Target, a Mutator family transposase from Methylobacterium durans (possibly one domain of it): MTPATRCSRTIEHLSALTTSDVAHRVVQALDELEDAYPDRSDRVIAMEDVLQTFVRSRAGKERKAPFARFVYVTINRRLSVVR

Starting binder, a 114-residue nanobody (VHH): QVQLVESGGGLVQAEGSLRLSCLVSGDTSDIFGMGWYRQAPGKQREFVARINYRGNTSYADSVRGRFTISKDNSKKTLYLQMGSLQPEDTAVYYCRLSSFDSYWGQGTQVTVSS

Here is the predicted structure of the unmutated complex.
């Protein structure tokens, strides 16, 4: 299982939870994803793959939901720094 | 606004030890995790160690068993205890606080001579 696939599965699992712990766990999953790719080009590709997978997911399609907004904002902010 | 100040780097002989410190100041309400990273000459910055909000730790394979990350919440300080140091550990070490993006320290140089 690639780090990108692991990250996407973790985010999907977290989408079903309602605790404040979810924000910490989303951020940790993204940290682990980025840490798996020391090379900047690979890191961008992996992060874009996770974003694209989330966009197509059930949770990601609920764009106004707080969970989806948090994931979108966090990934996009991190991508803006890496790119 | 968060600020990070690293200290404790220096020149040390192989098999030696150092403890790095990272003093955290400012509003930490949005911080989800803390970690150490390093960048060796001619290499890209790499993950070293992480401690999450519950105190759970994880380490890069290259440092597992030799380095220990810890925190002291009363002193707002993150630590990296580095033991059994090797020349390959020579790098600039950065502390990082994880939020929507990241807060990075200025880095502290660790040089391990043979």
């Amino acid at each position: 299982m690639t780090p990108a696939t692991r990250c996407s599965r973790t985010i999907e699992h977290l989408s079903a939870l309602t605790t404040s712990d979810v924000a910490h766990r989303v951020v940790q999953a993204l940290d682990e994803l980025e840490d798996a790719y020391p090379d900047r080009s690979d890191r961008v590709i992996a992060m874009e793959d996770v974003l694209q997978t989330f966009v197509r997911s059930r949770a990601g399609k609920e764009r106004k939901a707080p969970f989806a907004r948090f994931v979108y904002v966090t990934i996009n902010r991190r991508l803006s720094v890496v790119r | 606004q968060v600020q990070l100040v690293e200290s404790g780097g220096g020149l040390v002989q192989a098999e030696g030890s150092l403890r790095l410190s990272c003093l955290v100041s400012g509003d930490t309400s949005d911080i989800f995790g803390m970690g150490w990273y390093r960048q060796a000459p001619g290499k890209q910055r790499e993950f070293v160690a992480r401690i999450n909000y519950r105190g759970n730790t994880s380490y890069a394979d290259s440092v597992r068993g030799r380095f220990t990350i810890s925190k002291d919440n009363s002193k707002k300080t993150l630590y990296l205890q580095m033991g059994s140091l090797q020349p390959e550990d020579t790098a600039v070490y950065y502390c990082r606080l994880s939020s929507f993006d990241s807060y990075w320290g200025q880095g502290t140089q660790v040089t391990v001579s043979s």

The site was largely helical. The target presented an acid-rich stretch from D21 to D35, which included A23, H24, V27 and Q28, and a second stretch bearing F70, V73, T74, R77 and R78. The binder's CDR1, CDR2 and framework lay along the first, while CDR3 reached both. Residues were numbered sequentially along each chain, not by an antibody scheme.

All structures and outcomes were computed, and no affinity was measured. Each mutant was built on, and compared with, the best design so far, called the template.

## Mutant 1: R54Y, S99Y

With R54Y and S99Y, the binder was predicted to bind far less avidly. In the template, R54 of CDR2 formed a salt bridge with target D21, and the backbone of S99 in CDR3 hydrogen-bonded to target R78. The tyrosines removed a charge at one position and added bulk at the other. No reliable complex emerged, and the two effects could not be separated.

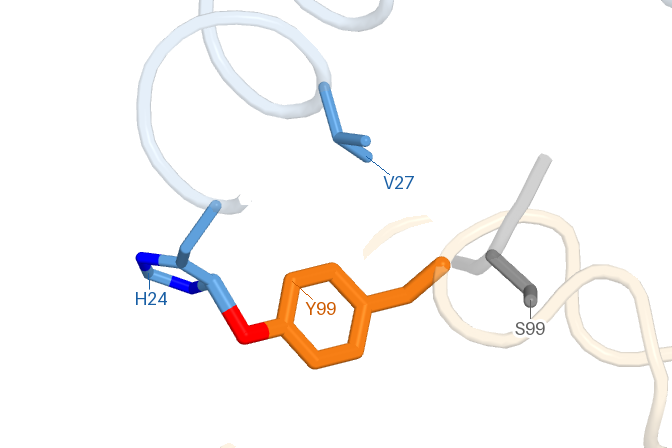
S99Y with target H24 and V27, showing the old side chain in gray, the new one in orange and target residues in blue. Only one of the repeated predictions is pictured each time, with dashes for its possible hydrogen bonds; the text follows the consensus of the predictions, so the two can differ.

## Mutant 2: S98P, S99N, F100L

For S98P, S99N and F100L together, the computed call was much weaker binding. These CDR3 residues had tied the loop to the target: S98 hydrogen-bonded to D31 and R78, the next two backbones bonded to R78, and F100 rested against F70, T74 and R77. Proline lacks the serine hydroxyl and constrains the backbone, which may have disturbed this network, although the mutant gave no dependable pose to inspect.

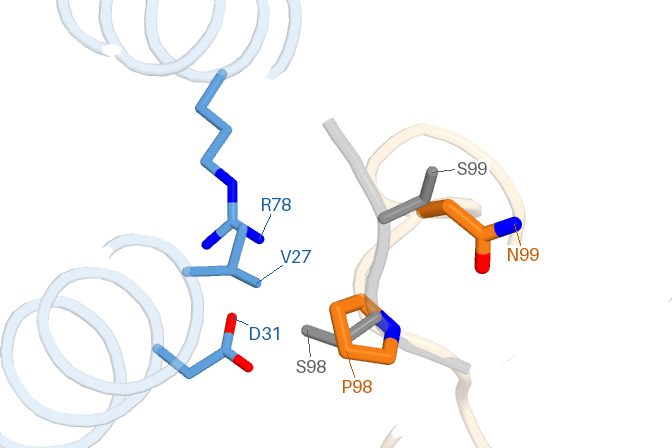
S99N and S98P laid onto the template's pose, with target V27, D31 and R78.

## Mutant 3: F100T

F100T appeared to boost predicted binding. Threonine kept the contact with target F70 but gave up the packing against T74 and R77 and the backbone bond to R78. It hydrogen-bonded to R77 instead, suggesting that a small polar side chain suited this border between nonpolar and charged surface better than an aromatic ring. The mutant became the template.

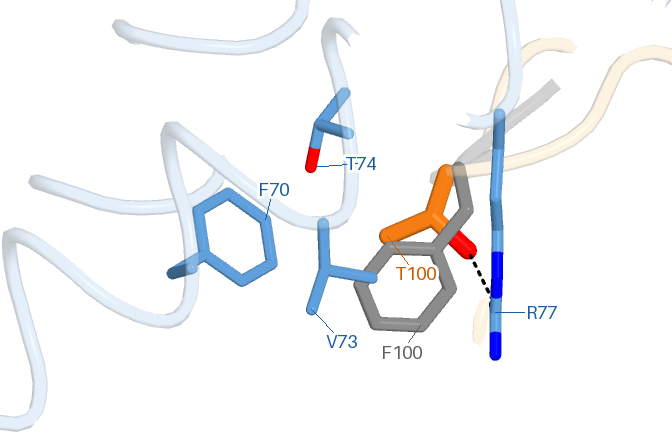
F100T with target F70, V73, T74 and R77.

## Mutant 4: N52G, R96Y

In simulations, the N52G/R96Y mutant was predicted to bind far less favorably than the template and could not be placed with confidence. N52 of CDR2 had hydrogen-bonded to target Q28. R96 of CDR3 had formed a salt bridge with target D31, despite lying near the like-charged R78. Losing that bridge was a plausible cause, but the glycine could also have contributed.

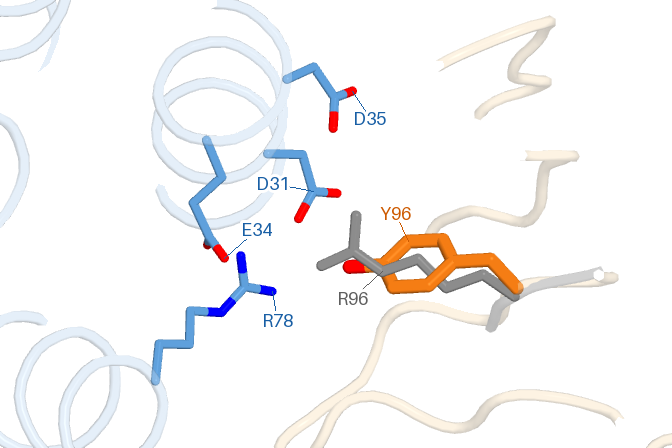
R96Y laid onto the template's pose, with target D31, E34, D35 and R78.

## Mutant 5: F32Y

In this binder, F32Y left modelled binding essentially unaltered. F32 of CDR1 lay against target A23, H24 and V27, and tyrosine kept those contacts while also reaching F70. The patch apparently accommodated the added hydroxyl without rewarding it. The template was retained.

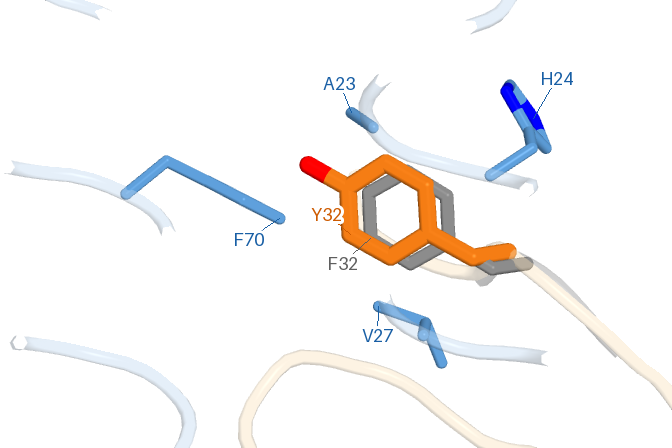
F32Y with target A23, H24, V27 and F70.

## Mutant 6: S98A, S102E

S98A with S102E seemed highly unfavorable to predicted binding. Alanine removed the hydroxyl with which S98 could bond to target D31 and R78. S102 had made no persistent target contact, but glutamate added negative charge to a loop that approached acidic as well as basic residues. With no trustworthy pose, neither explanation could be excluded.

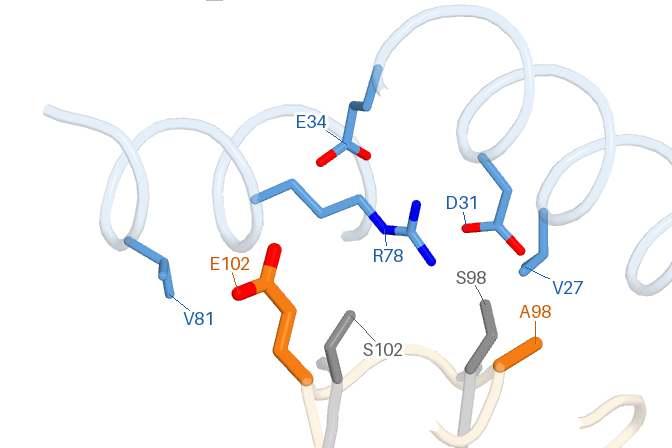
S98A and S102E laid onto the template's pose, with target V27, D31, E34, R78 and V81.

## Mutant 7: F32H

With F32H, the binder was expected to bind about as before. Histidine preserved the packing against target A23, H24 and V27 and added a hydrogen bond to H24. A smaller, more polar ring thus seemed an adequate substitute, though the new bond brought no net gain. The mutation was not carried forward.

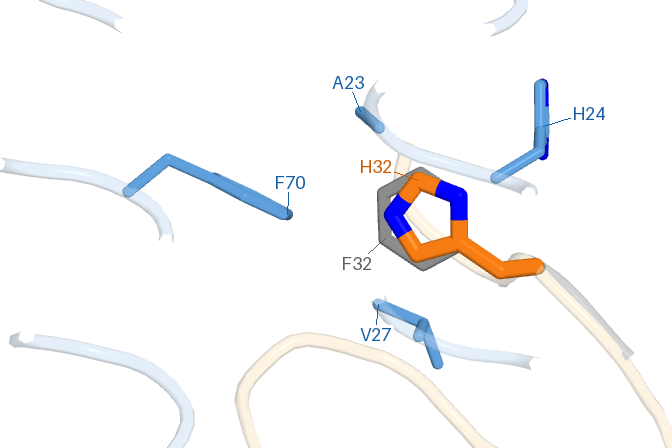
F32H with target A23, H24, V27 and F70.

## Mutant 8: F32I

For F32I, the computed call was weaker binding than the template's. Isoleucine still touched target H24 and V27 but lost A23, and a new salt bridge between binder R96 and target E34 did not compensate. Since phenylalanine, tyrosine and histidine had performed alike, a flat ring probably covered this helical surface better than a branched aliphatic side chain.

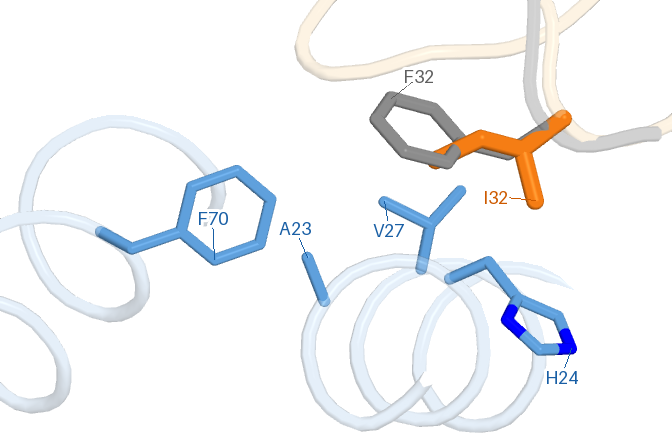
F32I with target A23, H24, V27 and F70.

## Mutant 9: G33L, D101G

G33L with D101G appeared to strengthen binding in the model. In CDR1, leucine packed against target V27 and Q28, where glycine had made no lasting contact. In CDR3, D101 surrendered its salt bridge with target R77, and the glycine only grazed R77 and R78.

Elsewhere, binder R50 came to rest on target Q28, R96 bridged to E34, and T100 reached V73, while binder N52 lost its hydrogen bond to Q28. Added nonpolar burial was a reasonable explanation, but neither mutation was tested alone. Both entered the template.

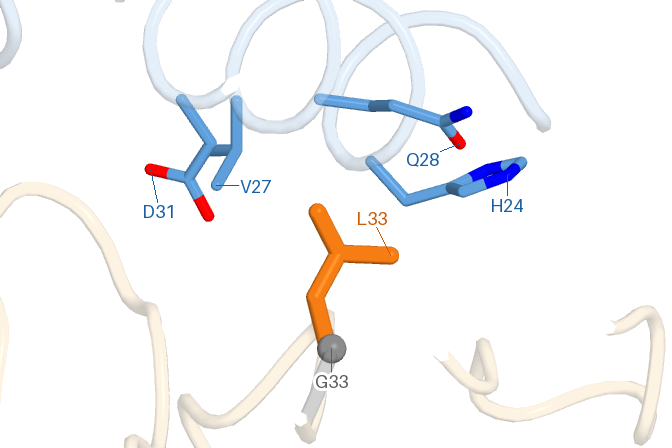
G33L with target H24, V27, Q28 and D31.

## Mutant 10: F32Y, S58D

The simulated F32Y/S58D mutant was predicted to bind about as favorably as the template. Tyrosine covered target A23, H24, V27 and F70, as phenylalanine now did, and CDR2 position 58 stayed clear of the target with either side chain. The backbone of binder G101 gained a hydrogen bond to target R78, whereas binder F47 and R50 lost their contacts with D35. These shifts may have offset each other, and the template stood.

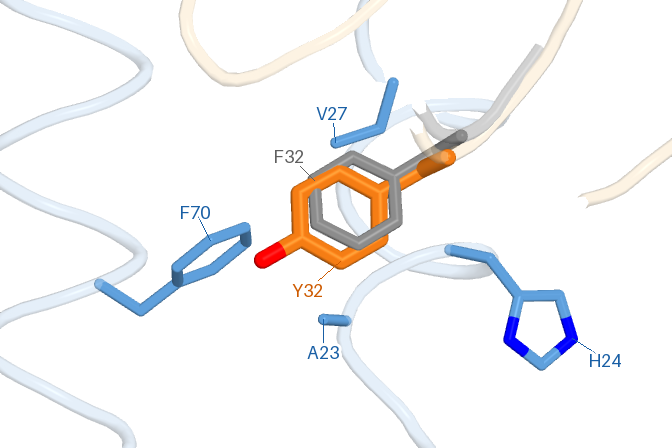
F32Y with target A23, H24, V27 and F70.

## Mutant 11: R50Y, G101Q

In this binder, R50Y with G101Q sharply reduced predicted binding and left the pose uncertain. R50 of CDR2 had packed on target Q28 and formed salt bridges with E32 and D35, a pairing of charges that tyrosine could not reproduce. Glutamine also placed a side chain where G101 had just brushed target R77 and R78, so the loss could not be assigned to either mutation.

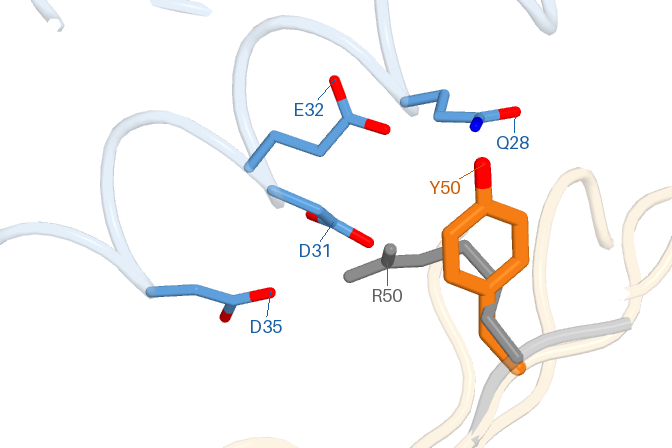
R50Y laid onto the template's pose, with target Q28, D31, E32 and D35.

## Mutant 12: R54V, S98V, G101L

Placed in the template, R54V, S98V and G101L seemed strongly unfavorable to computed binding. The valines could supply neither the salt bridge from R54 to target D21 nor the hydrogen bond from S98 to target D31, and leucine put a nonpolar group near target R77 and R78. Together they may have left charged surface without partners, but no convincing complex was available to confirm this.

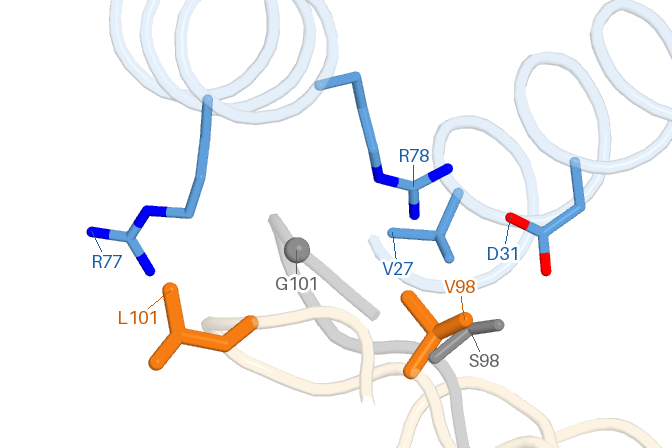
S98V and G101L laid onto the template's pose, with target V27, D31, R77 and R78.

## Mutant 13: S99V

With S99V alone, the binder was predicted to bind far less avidly, and its placement became unreliable. S99 had engaged target R78 through its backbone, which valine also possesses, so the contacts did not explain the result. Serine may have permitted a CDR3 conformation that larger residues disfavored, a reading consistent with the earlier mutants containing S99Y and S99N.

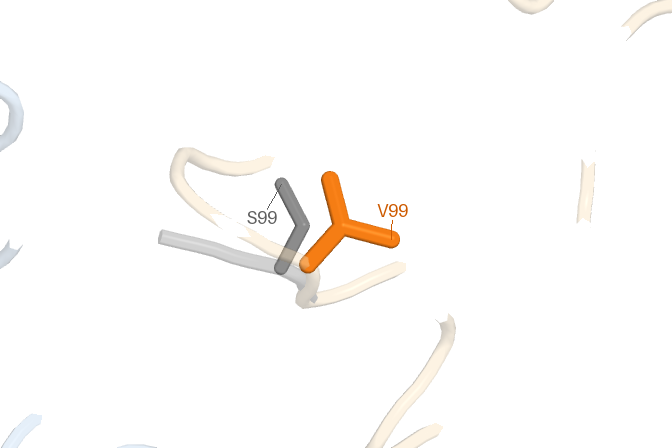
S99V laid onto the template's pose, with no target residue near enough to be drawn.

## Mutant 14: L33S, R54N, S98W

For L33S, R54N and S98W, the computed call was greatly weakened binding, with no settled pose. Serine withdrew the leucine that covered target V27 and Q28, and asparagine removed the charge facing target D21. Tryptophan put a large ring where S98 had hydrogen-bonded to target D31. Any of these could have mattered.

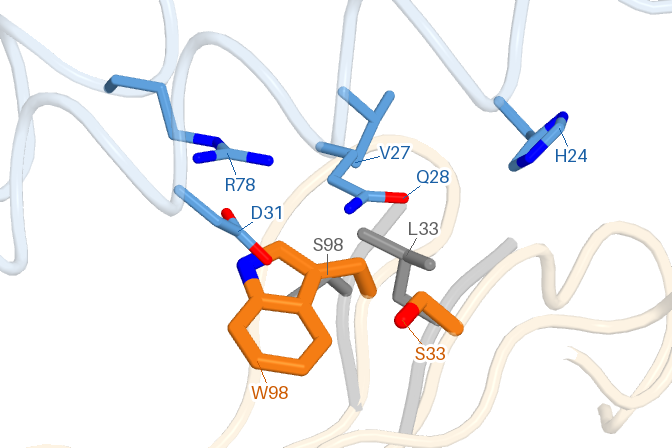
S98W and L33S laid onto the template's pose, with target H24, V27, Q28, D31 and R78.

## Mutant 15: R50S

R50S appeared to compromise predicted binding severely, and no credible complex was obtained. Serine lacked both the length to pack on target Q28 and the charge to pair with E32 and D35. This single mutation isolated the importance of R50. Together with the mutant containing R50Y, it suggested that this acidic patch called for a long, cationic side chain.

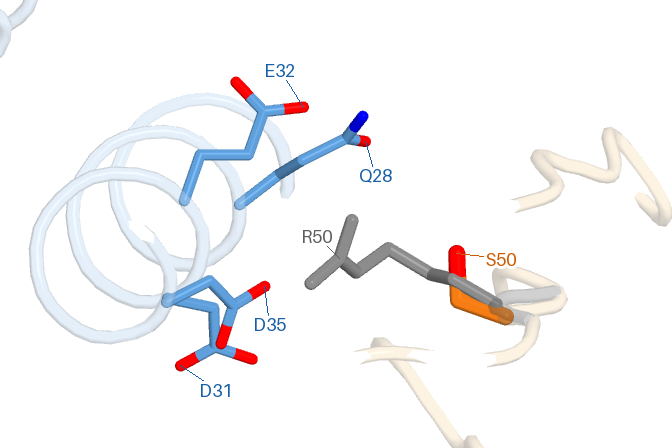
R50S laid onto the template's pose, with target Q28, D31, E32 and D35.

## Mutant 16: F32Y, R54P, N56S

In simulations, the F32Y/R54P/N56S mutant was predicted to bind more favorably than the template. Y32 kept the contacts with target A23, H24, V27 and F70. Proline gave up the salt bridge to target D21 and only skimmed R25, while position 56 made no consistent contact before or after. Around target Q28, binder N52 gained packing and Y53 a backbone hydrogen bond, as R50 lost its contact.

Proline may have reshaped CDR2 helpfully, but no mutation could be credited alone. The R54 salt bridge was evidently dispensable in this setting, which cautioned against blaming its loss for earlier declines. All three mutations entered the template.

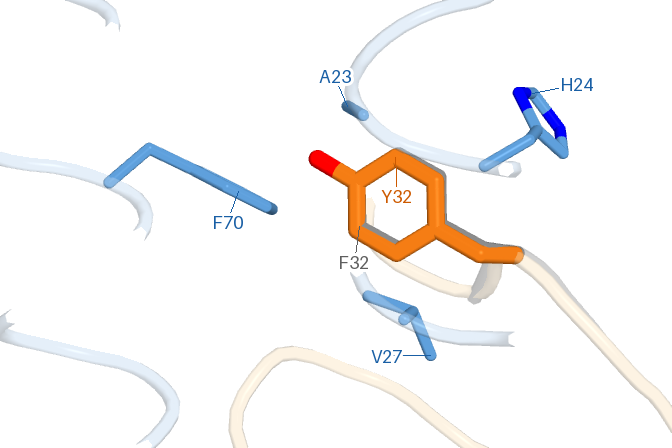
F32Y with target A23, H24, V27 and F70.

## Mutant 17: S58D

In this binder, S58D reduced modelled binding. Serine had made no stable target contact, whereas aspartate lay near the like-charged target E32. Binder N52 lost its packing on Q28 and Y53 on D21. New contact between binder P54 and target H24, and relief of a like-charge approach between binder R45 and target R83, did not make up the difference. Repulsion from E32 probably depended on the pose, since D58 had stayed clear of the target in mutant 10, which was predicted to be about level with its template.

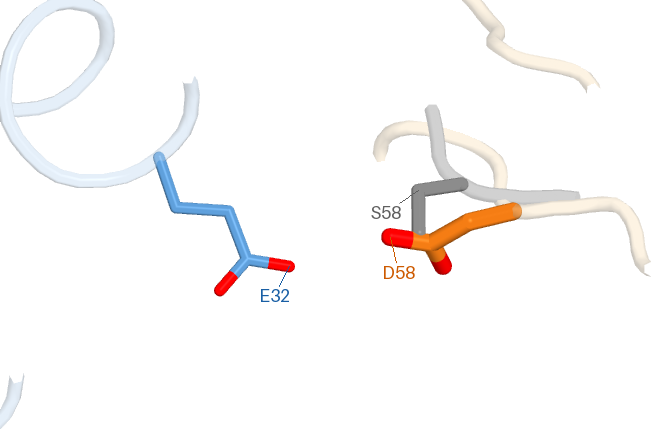
S58D with target E32.

## Final design and requirements of the site

The best design was mutant 16, carrying F32Y, G33L, R54P, N56S, F100T and D101G. It was predicted to bind far better than the starting nanobody, with a confidently modelled interface.

Final sequence: QVQLVESGGGLVQAEGSLRLSCLVSGDTSDIYLMGWYRQAPGKQREFVARINYPGSTSYADSVRGRFTISKDNSKKTLYLQMGSLQPEDTAVYYCRLSSTGSYWGQGTQVTVSS

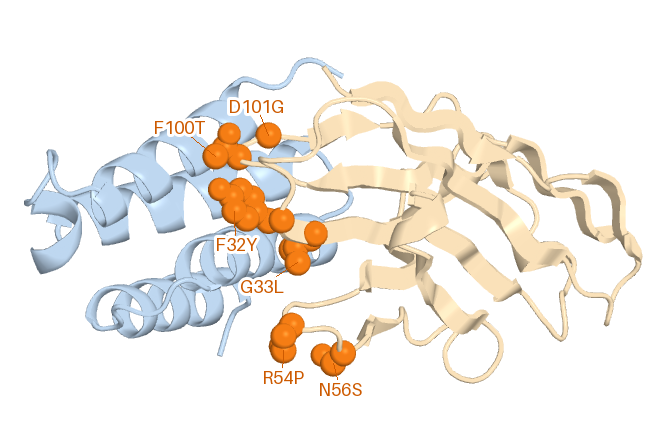
The final complex, with the target in pale blue, the binder in pale orange and side chains that differ from the start as orange spheres.

The predictions favored an aromatic ring at binder position 32, over target A23, H24, V27 and F70. They also favored designs with leucine at 33, against V27, Q28 and D31, although its contribution was not isolated. The target's acidic patch was met by arginines, with R50 pairing with D35 and R96 with D31 and E34, and the evidence was most direct for R50. Binder N52 and Y53 covered target Q28, D21 and H24, while the unvaried framework residues Y37 and F47 met D35, and Q44 met P38 and D39.

In CDR3, the predictions favored small polar residues: S98 bonding to target D31, S99 with its backbone bonded to R78, and T100 packing on F70, V73 and T74 while bonding to R77 and R78. The original salt bridges from positions 54 and 101 were not required, as designs with proline and glycine there were favored. The changes to avoid were isoleucine at 32, removal of the charge at 50, valine at 99 and an acid at 58 where it approached target E32. Replacing R96 or S98 was also disfavored, although each was changed only alongside other mutations.